Scientist: The target is a nuclear transport factor 2 family protein from Bacteroidota.

Target sequence: MNIKTILFTCALFIVADYTLSAQADAEKEILLPIHQLFDGMRAGDSSMVHAAFHPTARLQTTFTNKEGNPVVHTADLEKFLVQIGTPHDQVYDEQIWGYDVKLEDNLATVWTPYSFYLGETLLHCGVNAFHVAKTEDGWKIIQITDTRKKEGCKEK

Starting minibinder: KVKIENAEEYENIIMFLVDKLKKNPEEFKAMAAKIYELKTQEEVVEYVKEKYPDKPEVIEELKKYLSQ

The two are predicted to dock like this:
Amino acid sequence: MNIKTILFTCALFIVADYTLSAQADAEKEILLPIHQLFDGMRAGDSSMVHAAFHPTARLQTTFTNKEGNPVVHTADLEKFLVQIGTPHDQVYDEQIWGYDVKLEDNLATVWTPYSFYLGETLLHCGVNAFHVAKTEDGWKIIQITDTRKKEGCKEK
Amino acid sequence: KVKIENAEEYENIIMFLVDKLKKNPEEFKAMAAKIYELKTQEEVVEYVKEKYPDKPEVIEELKKYLSQ
């Protein structure tokens, strides 16, 4: 192996390592509003939850209705925030089972399997599909779509 | 009659009632299963009235919650 081959090989490793470090740093920041959402839900802190979202964010659920038809429901963000901030005895505890992040410029998608607990009781599970966008105030959730099922849930 | 058409509406009703009725886990699961069988908000109110006749304040709070 000659000096030119060694230098080329070393330059490729340096570029790859820099790219992996930048990707890891970006993922950390992309996940911040997602953690803020779940931590706010656990705390009953509607201001913390609100700060995780872009003002135009959309919240949706896809499911199969009782008639066997696929349905998309759009939730009202303000009603969701009121529910979080209204005093309640049972903790709203969403647990995620990992994540998969895709990033392009100022857009990221995050795929998170989850289980939702009301206190210690499992209510439902599914997957969250997040769209997260970089703004002047950092990364914000612009879309969350989830699925909901009551069977085959992973438990804490 | 106000139909309950999506999973979010059912779960929000269940979360509301669990808080107001302070159910243990087995009672919680039984109530949730029953609520999922109902088709309208009126059916939910009637179920709560029949099952918990000694809690009229919960029924009134439920009606207010559903009217939002």
């Amino acid at each position: 192996m000659n000096i030119k081959t060694i230098l080329f090989t070393c330059a490729l490793f340096i570029v790859a390592d820099y790219t992996l470090s930048a990707q890891a740093d970006a993922e950390k920041e992309i996940l911040l509003p997602i953690h803020q959402l779940f931590d706010g839900m656990r705390a009953g802190d509607s201001s913390m939850v609100h700060a995780a979202f872009h003002p135009t964010a959309r919240l949706q659920t896809t499911f199969t209705n009782k008639e066997g038809n696929p349905v998309v429901h759009t939730a009202d963000l303000e009603k969701f925030l009121v529910q979080i901030g209204t005093p309640h005895d049972q903790v709203y505890d969403e647990q995620i089972w990992g994540y998969d992040v895709k990033l392009e410029d100022n857009l990221a998608t995050v795929w998170t399997p989850y289980s939702f607990y009301l206190g210690e009781t499992l209510l439902h599970c599914g997957v969250n599909a997040f769209h997260v966008a970089k703004t002047e105030d950092g990364w914000k959730i612009i879309q969350i779509t989830d699925t909901r099922k009551k069977e085959g849930c992973k438990e804490k | 009659k106000v139909k309950i058409e999506n999973a979010e509406e059912y779960e929000n009703i269940i979360m509301f009632l669990v808080d107001k009725l302070k159910k243990n886990p087995e009672e919680f699961k039984a109530m949730a299963a029953k609520i999922y069988e109902l088709k309208t908000q009126e059916e939910v109110v009637e179920y709560v009235k029949e099952k918990y006749p000694d809690k009229p304040e919960v029924i009134e709070e439920l009606k207010k919650y559903l009217s939002q």

None of these binders has been made or tested, so all structures and binding effects are predictions.

What does M15F do in the binder's first helix?

Colleague: Predicted binding is reduced. The methionine lies against target Y92, F116, L118 and L123, while the variant cannot be placed reliably. A rigid ring may fit this hydrophobic patch less easily in this design.

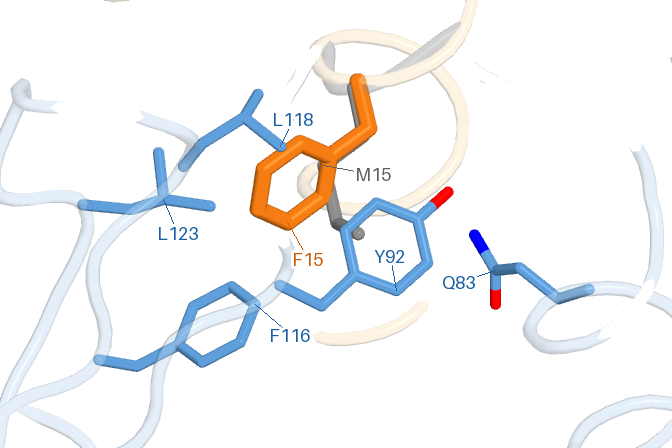
M15F overlaid on the earlier pose, with the old side chain gray, the new one orange, and target residues including Y92, F116 and L118 blue. These views use one predicted model apiece and draw its polar contacts as dashes; only those that persist from model to model count as bonds in the text.

Scientist: What about Y36G/E37S in the second helix?

Colleague: The modelled interaction gets weaker. Binder Y36 rests on target K150 and hydrogen-bonds through its backbone to target K66, which binder E37 only grazes. No dependable binding mode emerges for the variant, perhaps because the ring is lost or the helix loosens.

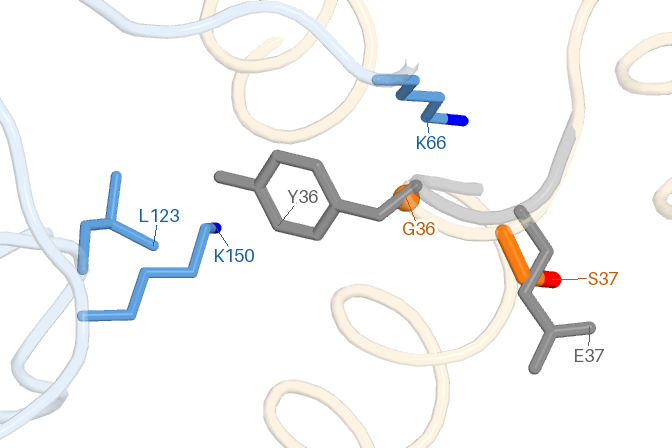
Y36G/E37S near target K66, L123 and K150.

Scientist: And N6D/D19S?

Colleague: This is expected to be a weaker binder, with an uncertain placement. Binder loop residue N6 contacts target F63 and hydrogen-bonds to H73, while binder D19 meets target H88 and the Q90 backbone. Either substitution could be responsible.

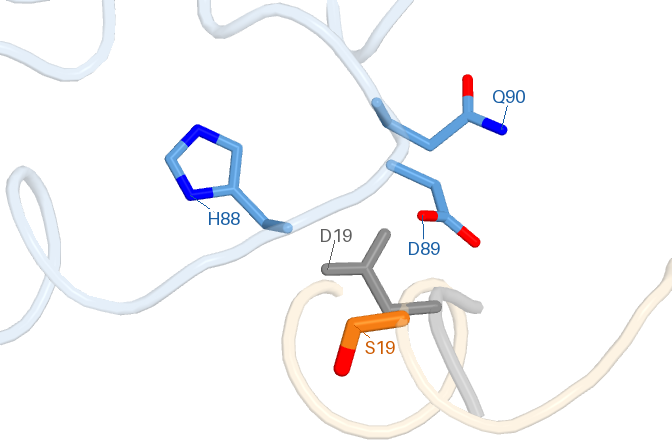
D19S overlaid on the earlier pose, beside target H88, D89 and Q90.

Scientist: Does the loop substitution E5D matter?

Colleague: Predicted binding is essentially unchanged. Either acid only brushes the target. Elsewhere, binder A7 gains contact with target F63, and binder E11 loses its salt bridge to target R148. The starting design remains the current lead.

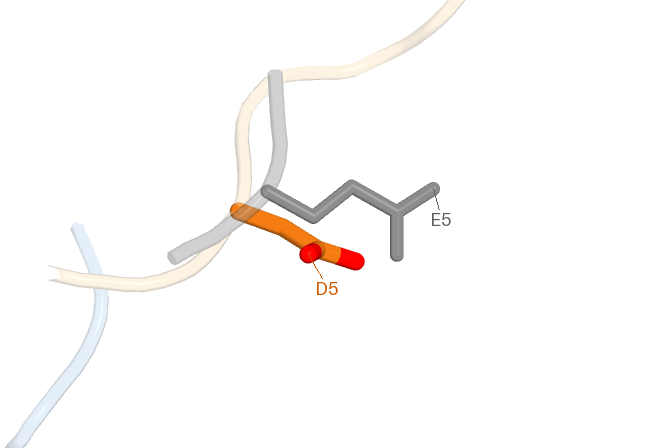
E5D, with no target residue close enough to draw.

Scientist: How does D19S/K22N fare?

Colleague: It reduces predicted binding. The substitutions replace the side chains that hydrogen-bond to the target's Q90 backbone and form a salt bridge with its D89. That may release this target loop, though the variant's position is too uncertain to tell.

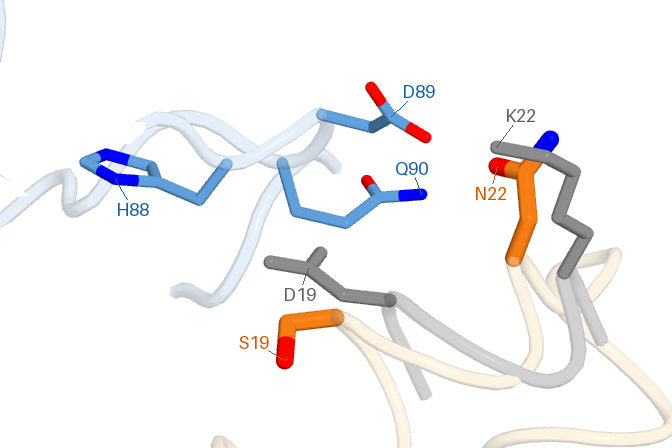
D19S/K22N beside target H88, D89 and Q90.

Scientist: What happens with A7P, at the start of the first helix?

Colleague: The modelled interaction gets stronger, making this the current lead. Alanine hardly reaches target F63 and R148, whereas proline sits against both. Proline is well tolerated at a helix's start, and its ring probably fills spare space.

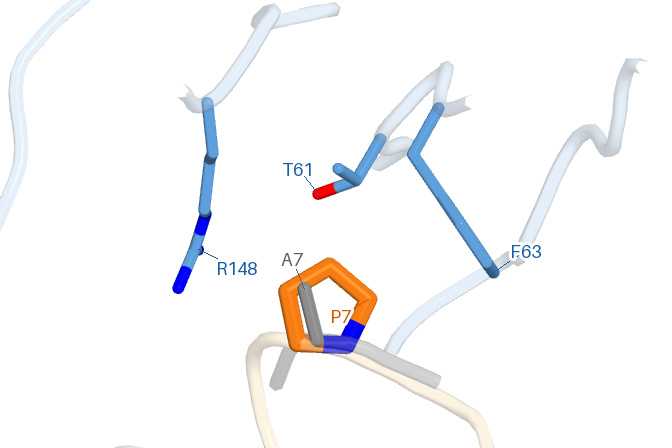
A7P with target T61, F63 and R148.

Scientist: And adding F28I in the second helix?

Colleague: Predicted binding is greatly improved, and the substitution is kept. Phenylalanine contacts target L118, T121 and L123, while isoleucine contacts target Q90 and T121. Binder E11 and M15 lose contact with target L123, but the backbone of binder P25 gains a hydrogen bond to target T121. The smaller side chain may let the helix settle differently.

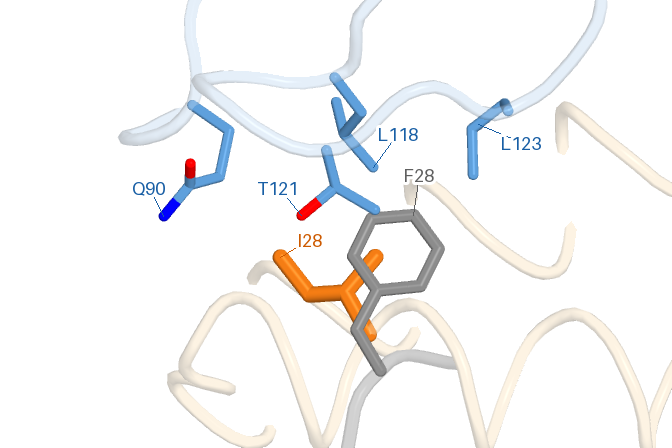
F28I among target Q90, L118, T121 and L123.

Scientist: What about I28L/L38F?

Colleague: A weaker binder is expected. Leucine at 28 trades target Q90 for L118, binder V18 does the reverse, and binder P25 loses its hydrogen bond. Position 38 keeps its backbone bond to target K66. That points toward I28L without isolating it.

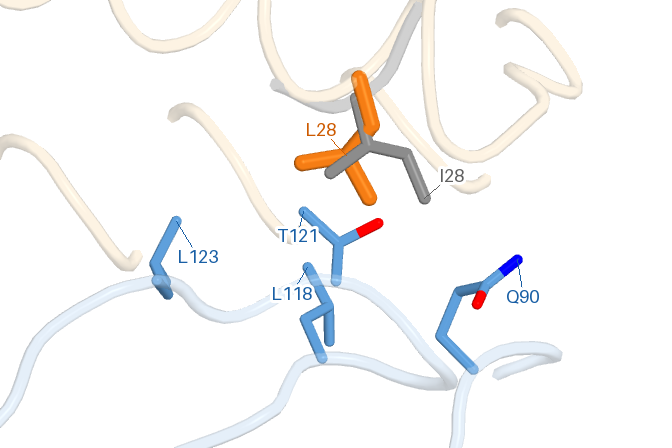
I28L among target Q90, L118, T121 and L123.

Scientist: How does P7Y/E11D, in the first helix, compare?

Colleague: The modelled interaction gets much weaker. Tyrosine still touches target F63 and R148, and aspartate keeps the polar bonds to target H124 and R148, so the contacts do not explain a loss this large.

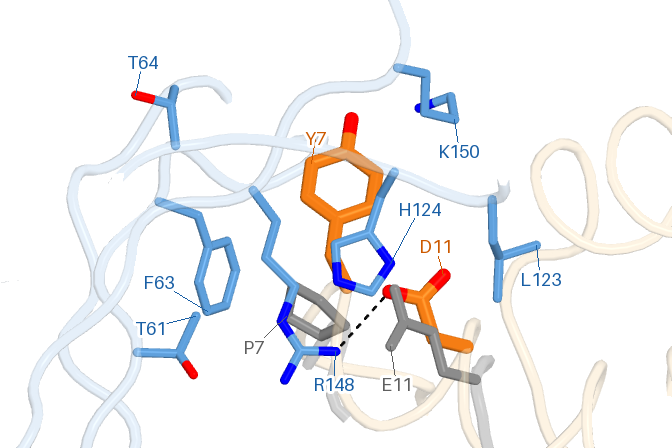
P7Y/E11D near target F63, L123, H124 and R148.

Scientist: What does I28S do?

Colleague: Predicted binding is reduced. Serine keeps the contact with target T121 but loses Q90, suggesting that a small polar side chain fills this space poorly.

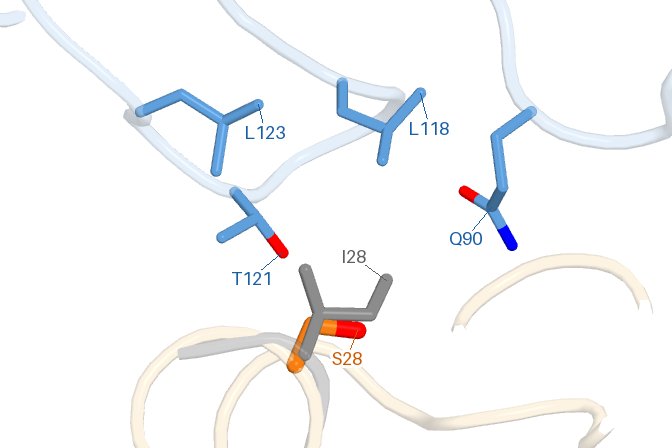
I28S with target Q90, L118, T121 and L123.

Scientist: And P7D?

Colleague: It weakens the modelled interaction. Aspartate gains a salt bridge to target K150 but gives up the packing against target F63 and R148. The charge pair apparently cannot replace the ring's fit.

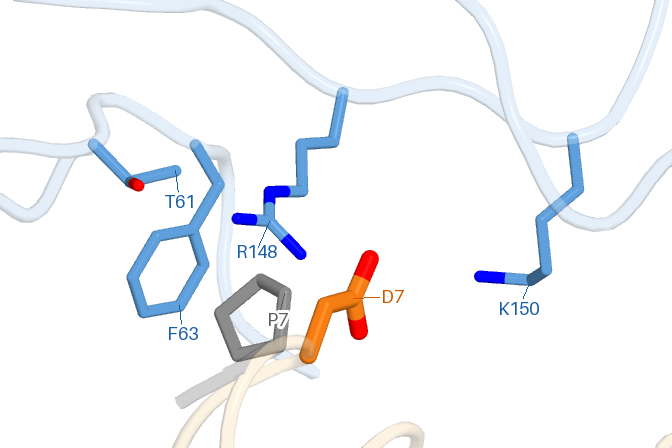
P7D with target F63, R148 and K150.

Scientist: What about E11D alone?

Colleague: Predicted binding stays about level, and E11 is retained. The shorter acid still hydrogen-bonds to target H124 and pairs with R148, while its packing shifts from H124 to L123. This implicates tyrosine, alone or in combination, in the P7Y/E11D result.

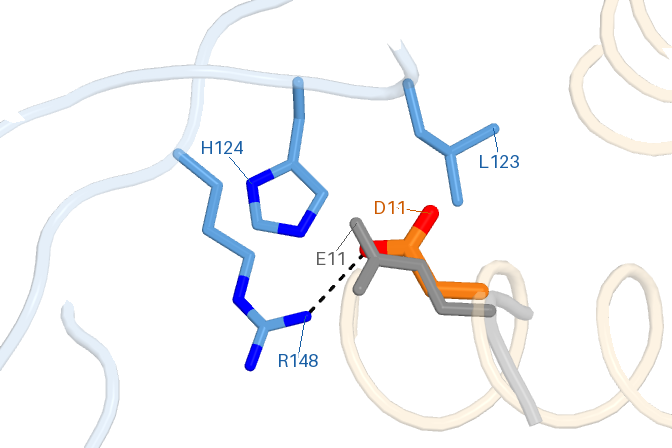
E11D beside target L123, H124 and R148.

Scientist: Further along that helix, what does V18I do?

Colleague: It is expected to give a weaker binder. Both side chains lean on target L118, so the contacts offer no clear reason. The extra carbon may crowd the site.

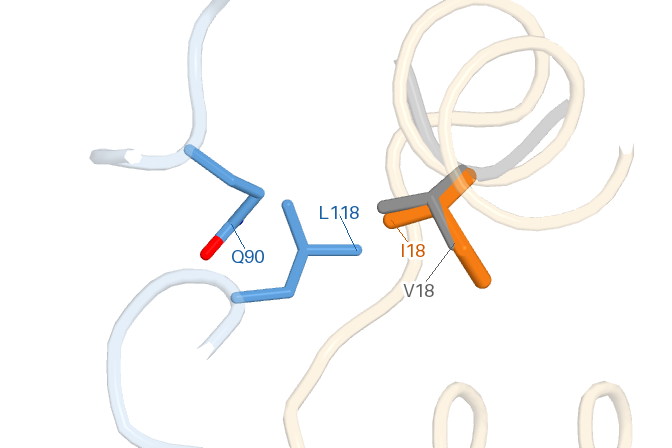
V18I near target Q90 and L118.

Scientist: And I14V, one turn earlier?

Colleague: There is no real change in predicted binding, so I14 stays. Isoleucine only skims target L118 and valine makes no consistent contact, as fits a peripheral position. Binder E11 regains contact with target L123.

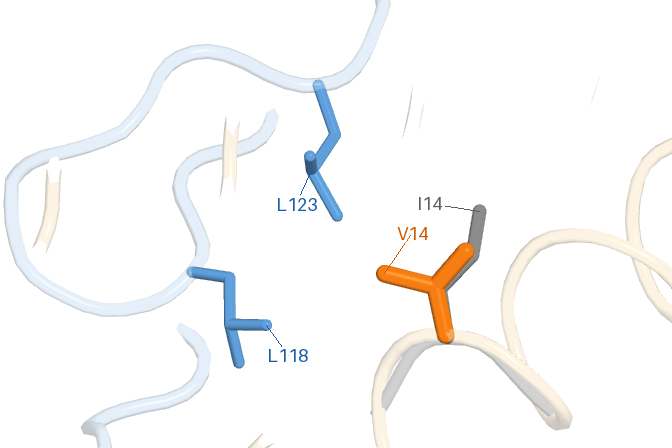
I14V near target L118 and L123.

Scientist: What comes of M15F/D19E?

Colleague: Predicted binding is improved, and this becomes the current lead. Phenylalanine keeps methionine's contacts with target Y92, F116 and L118 and adds Q83. In the preceding lead, binder D19 touches target H88 and bonds to the D89 backbone. The longer glutamate also bonds to the target's Q90 backbone, though it too sits near the negative charge of D89. Since M15F alone scores worse in the starting design, its fit may depend on D19E, A7P or F28I.

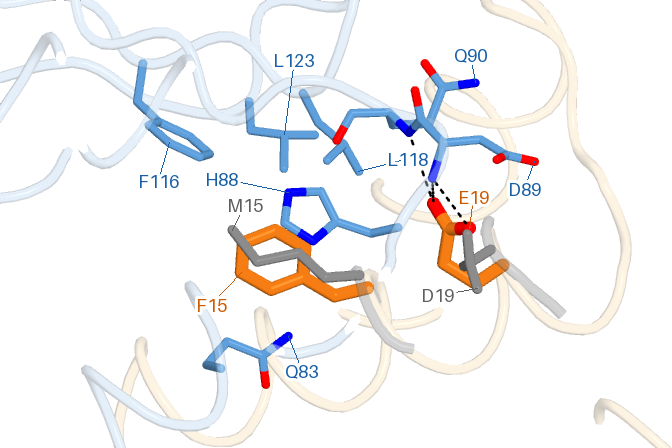
M15F/D19E with target Q83, H88, D89, Q90, F116 and L118.

Scientist: From there, what about F15L/E37D?

Colleague: The modelled interaction gets weaker. Leucine loses contact with target F116, while either acid at binder position 37 scarcely reaches target K66.

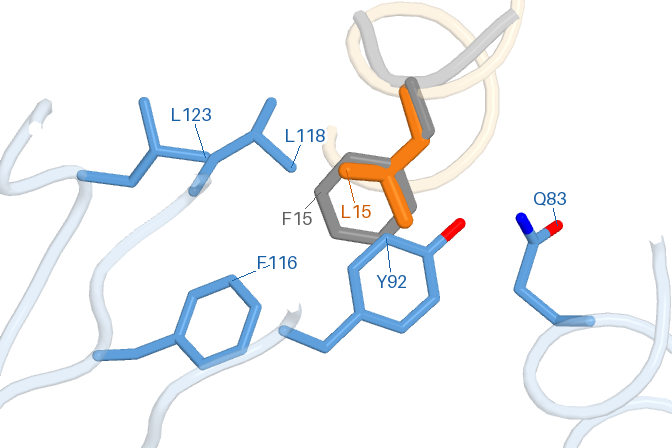
F15L among target Q83, Y92, F116 and L118.

Scientist: And F15L by itself?

Colleague: Predicted binding is again reduced, so the loss does not require E37D. Leucine retains target Q83, Y92 and L118 as neighbours, which suggests that the ring's reach to target F116 matters here.

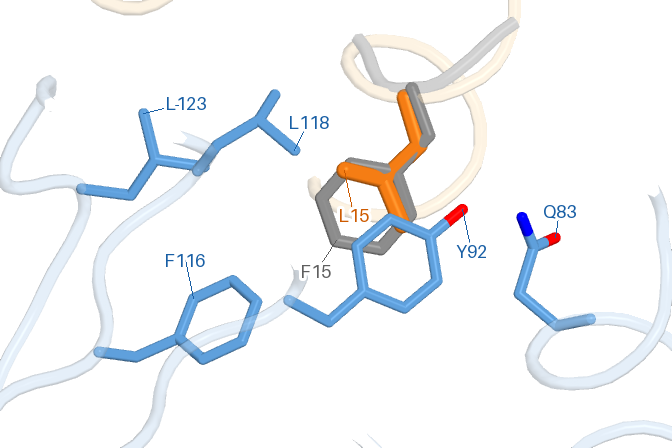
F15L alone, with target Q83, Y92, F116 and L118.

Scientist: How does N6I/I28V fare?

Colleague: The modelled interaction is about as strong, and neither substitution is kept. Isoleucine at 6 touches target F63 and H73, as asparagine does. Valine at 28 keeps target T121 but loses Q90, which binder V18 picks up, perhaps in compensation.

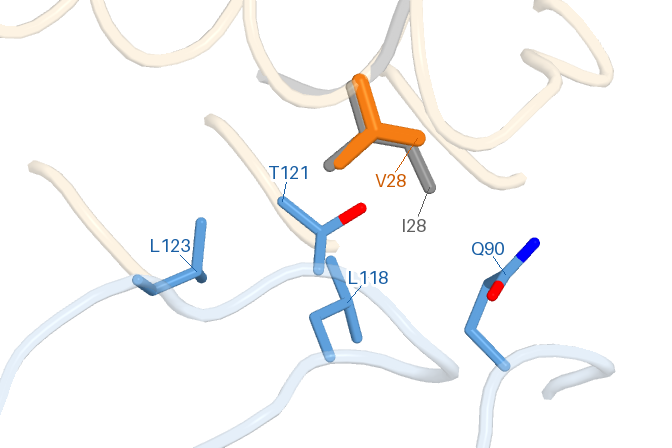
I28V among target Q90, L118, T121 and L123.

Scientist: Which design is best overall?

Colleague: The one carrying A7P/M15F/D19E/F28I, which is expected to be a much stronger binder than the start.

Its sequence: KVKIENPEEYENIIFFLVEKLKKNPEEIKAMAAKIYELKTQEEVVEYVKEKYPDKPEVIEELKKYLSQ

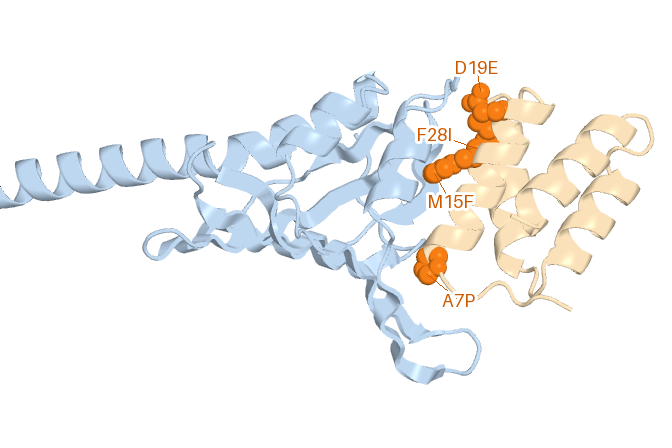
The whole complex, with the target pale blue, the binder pale orange and the A7P/M15F/D19E/F28I side chains as orange spheres.

Scientist: So what does this target want from a binder?

Colleague: The predictions favor closely fitted hydrophobic side chains: proline at 7 against target F63 and R148, valine at 18 against target L118, and isoleucine at 28 against target Q90 and T121. Valine at 28 is tolerated alongside N6I. Phenylalanine at 15 suits the target's Y92, F116 and L118 patch when binder P7, E19 and I28 are present.

Around these, they favor an acid of either length at 11 for target H124 and R148, glutamate at 19 for the backbone of target D89 and Q90, and lysine at 22 for the charge on target D89. Binder E8 hydrogen-bonds to target H73, while binder Y10 and the backbones of Y36 and L38 hold target K66.

They disfavor aspartate and probably tyrosine at 7, leucine at 15, isoleucine at 18, and phenylalanine, serine and possibly leucine at 28. The pairs N6D/D19S, D19S/K22N and Y36G/E37S are also predicted to weaken binding, though the share of each substitution is unresolved.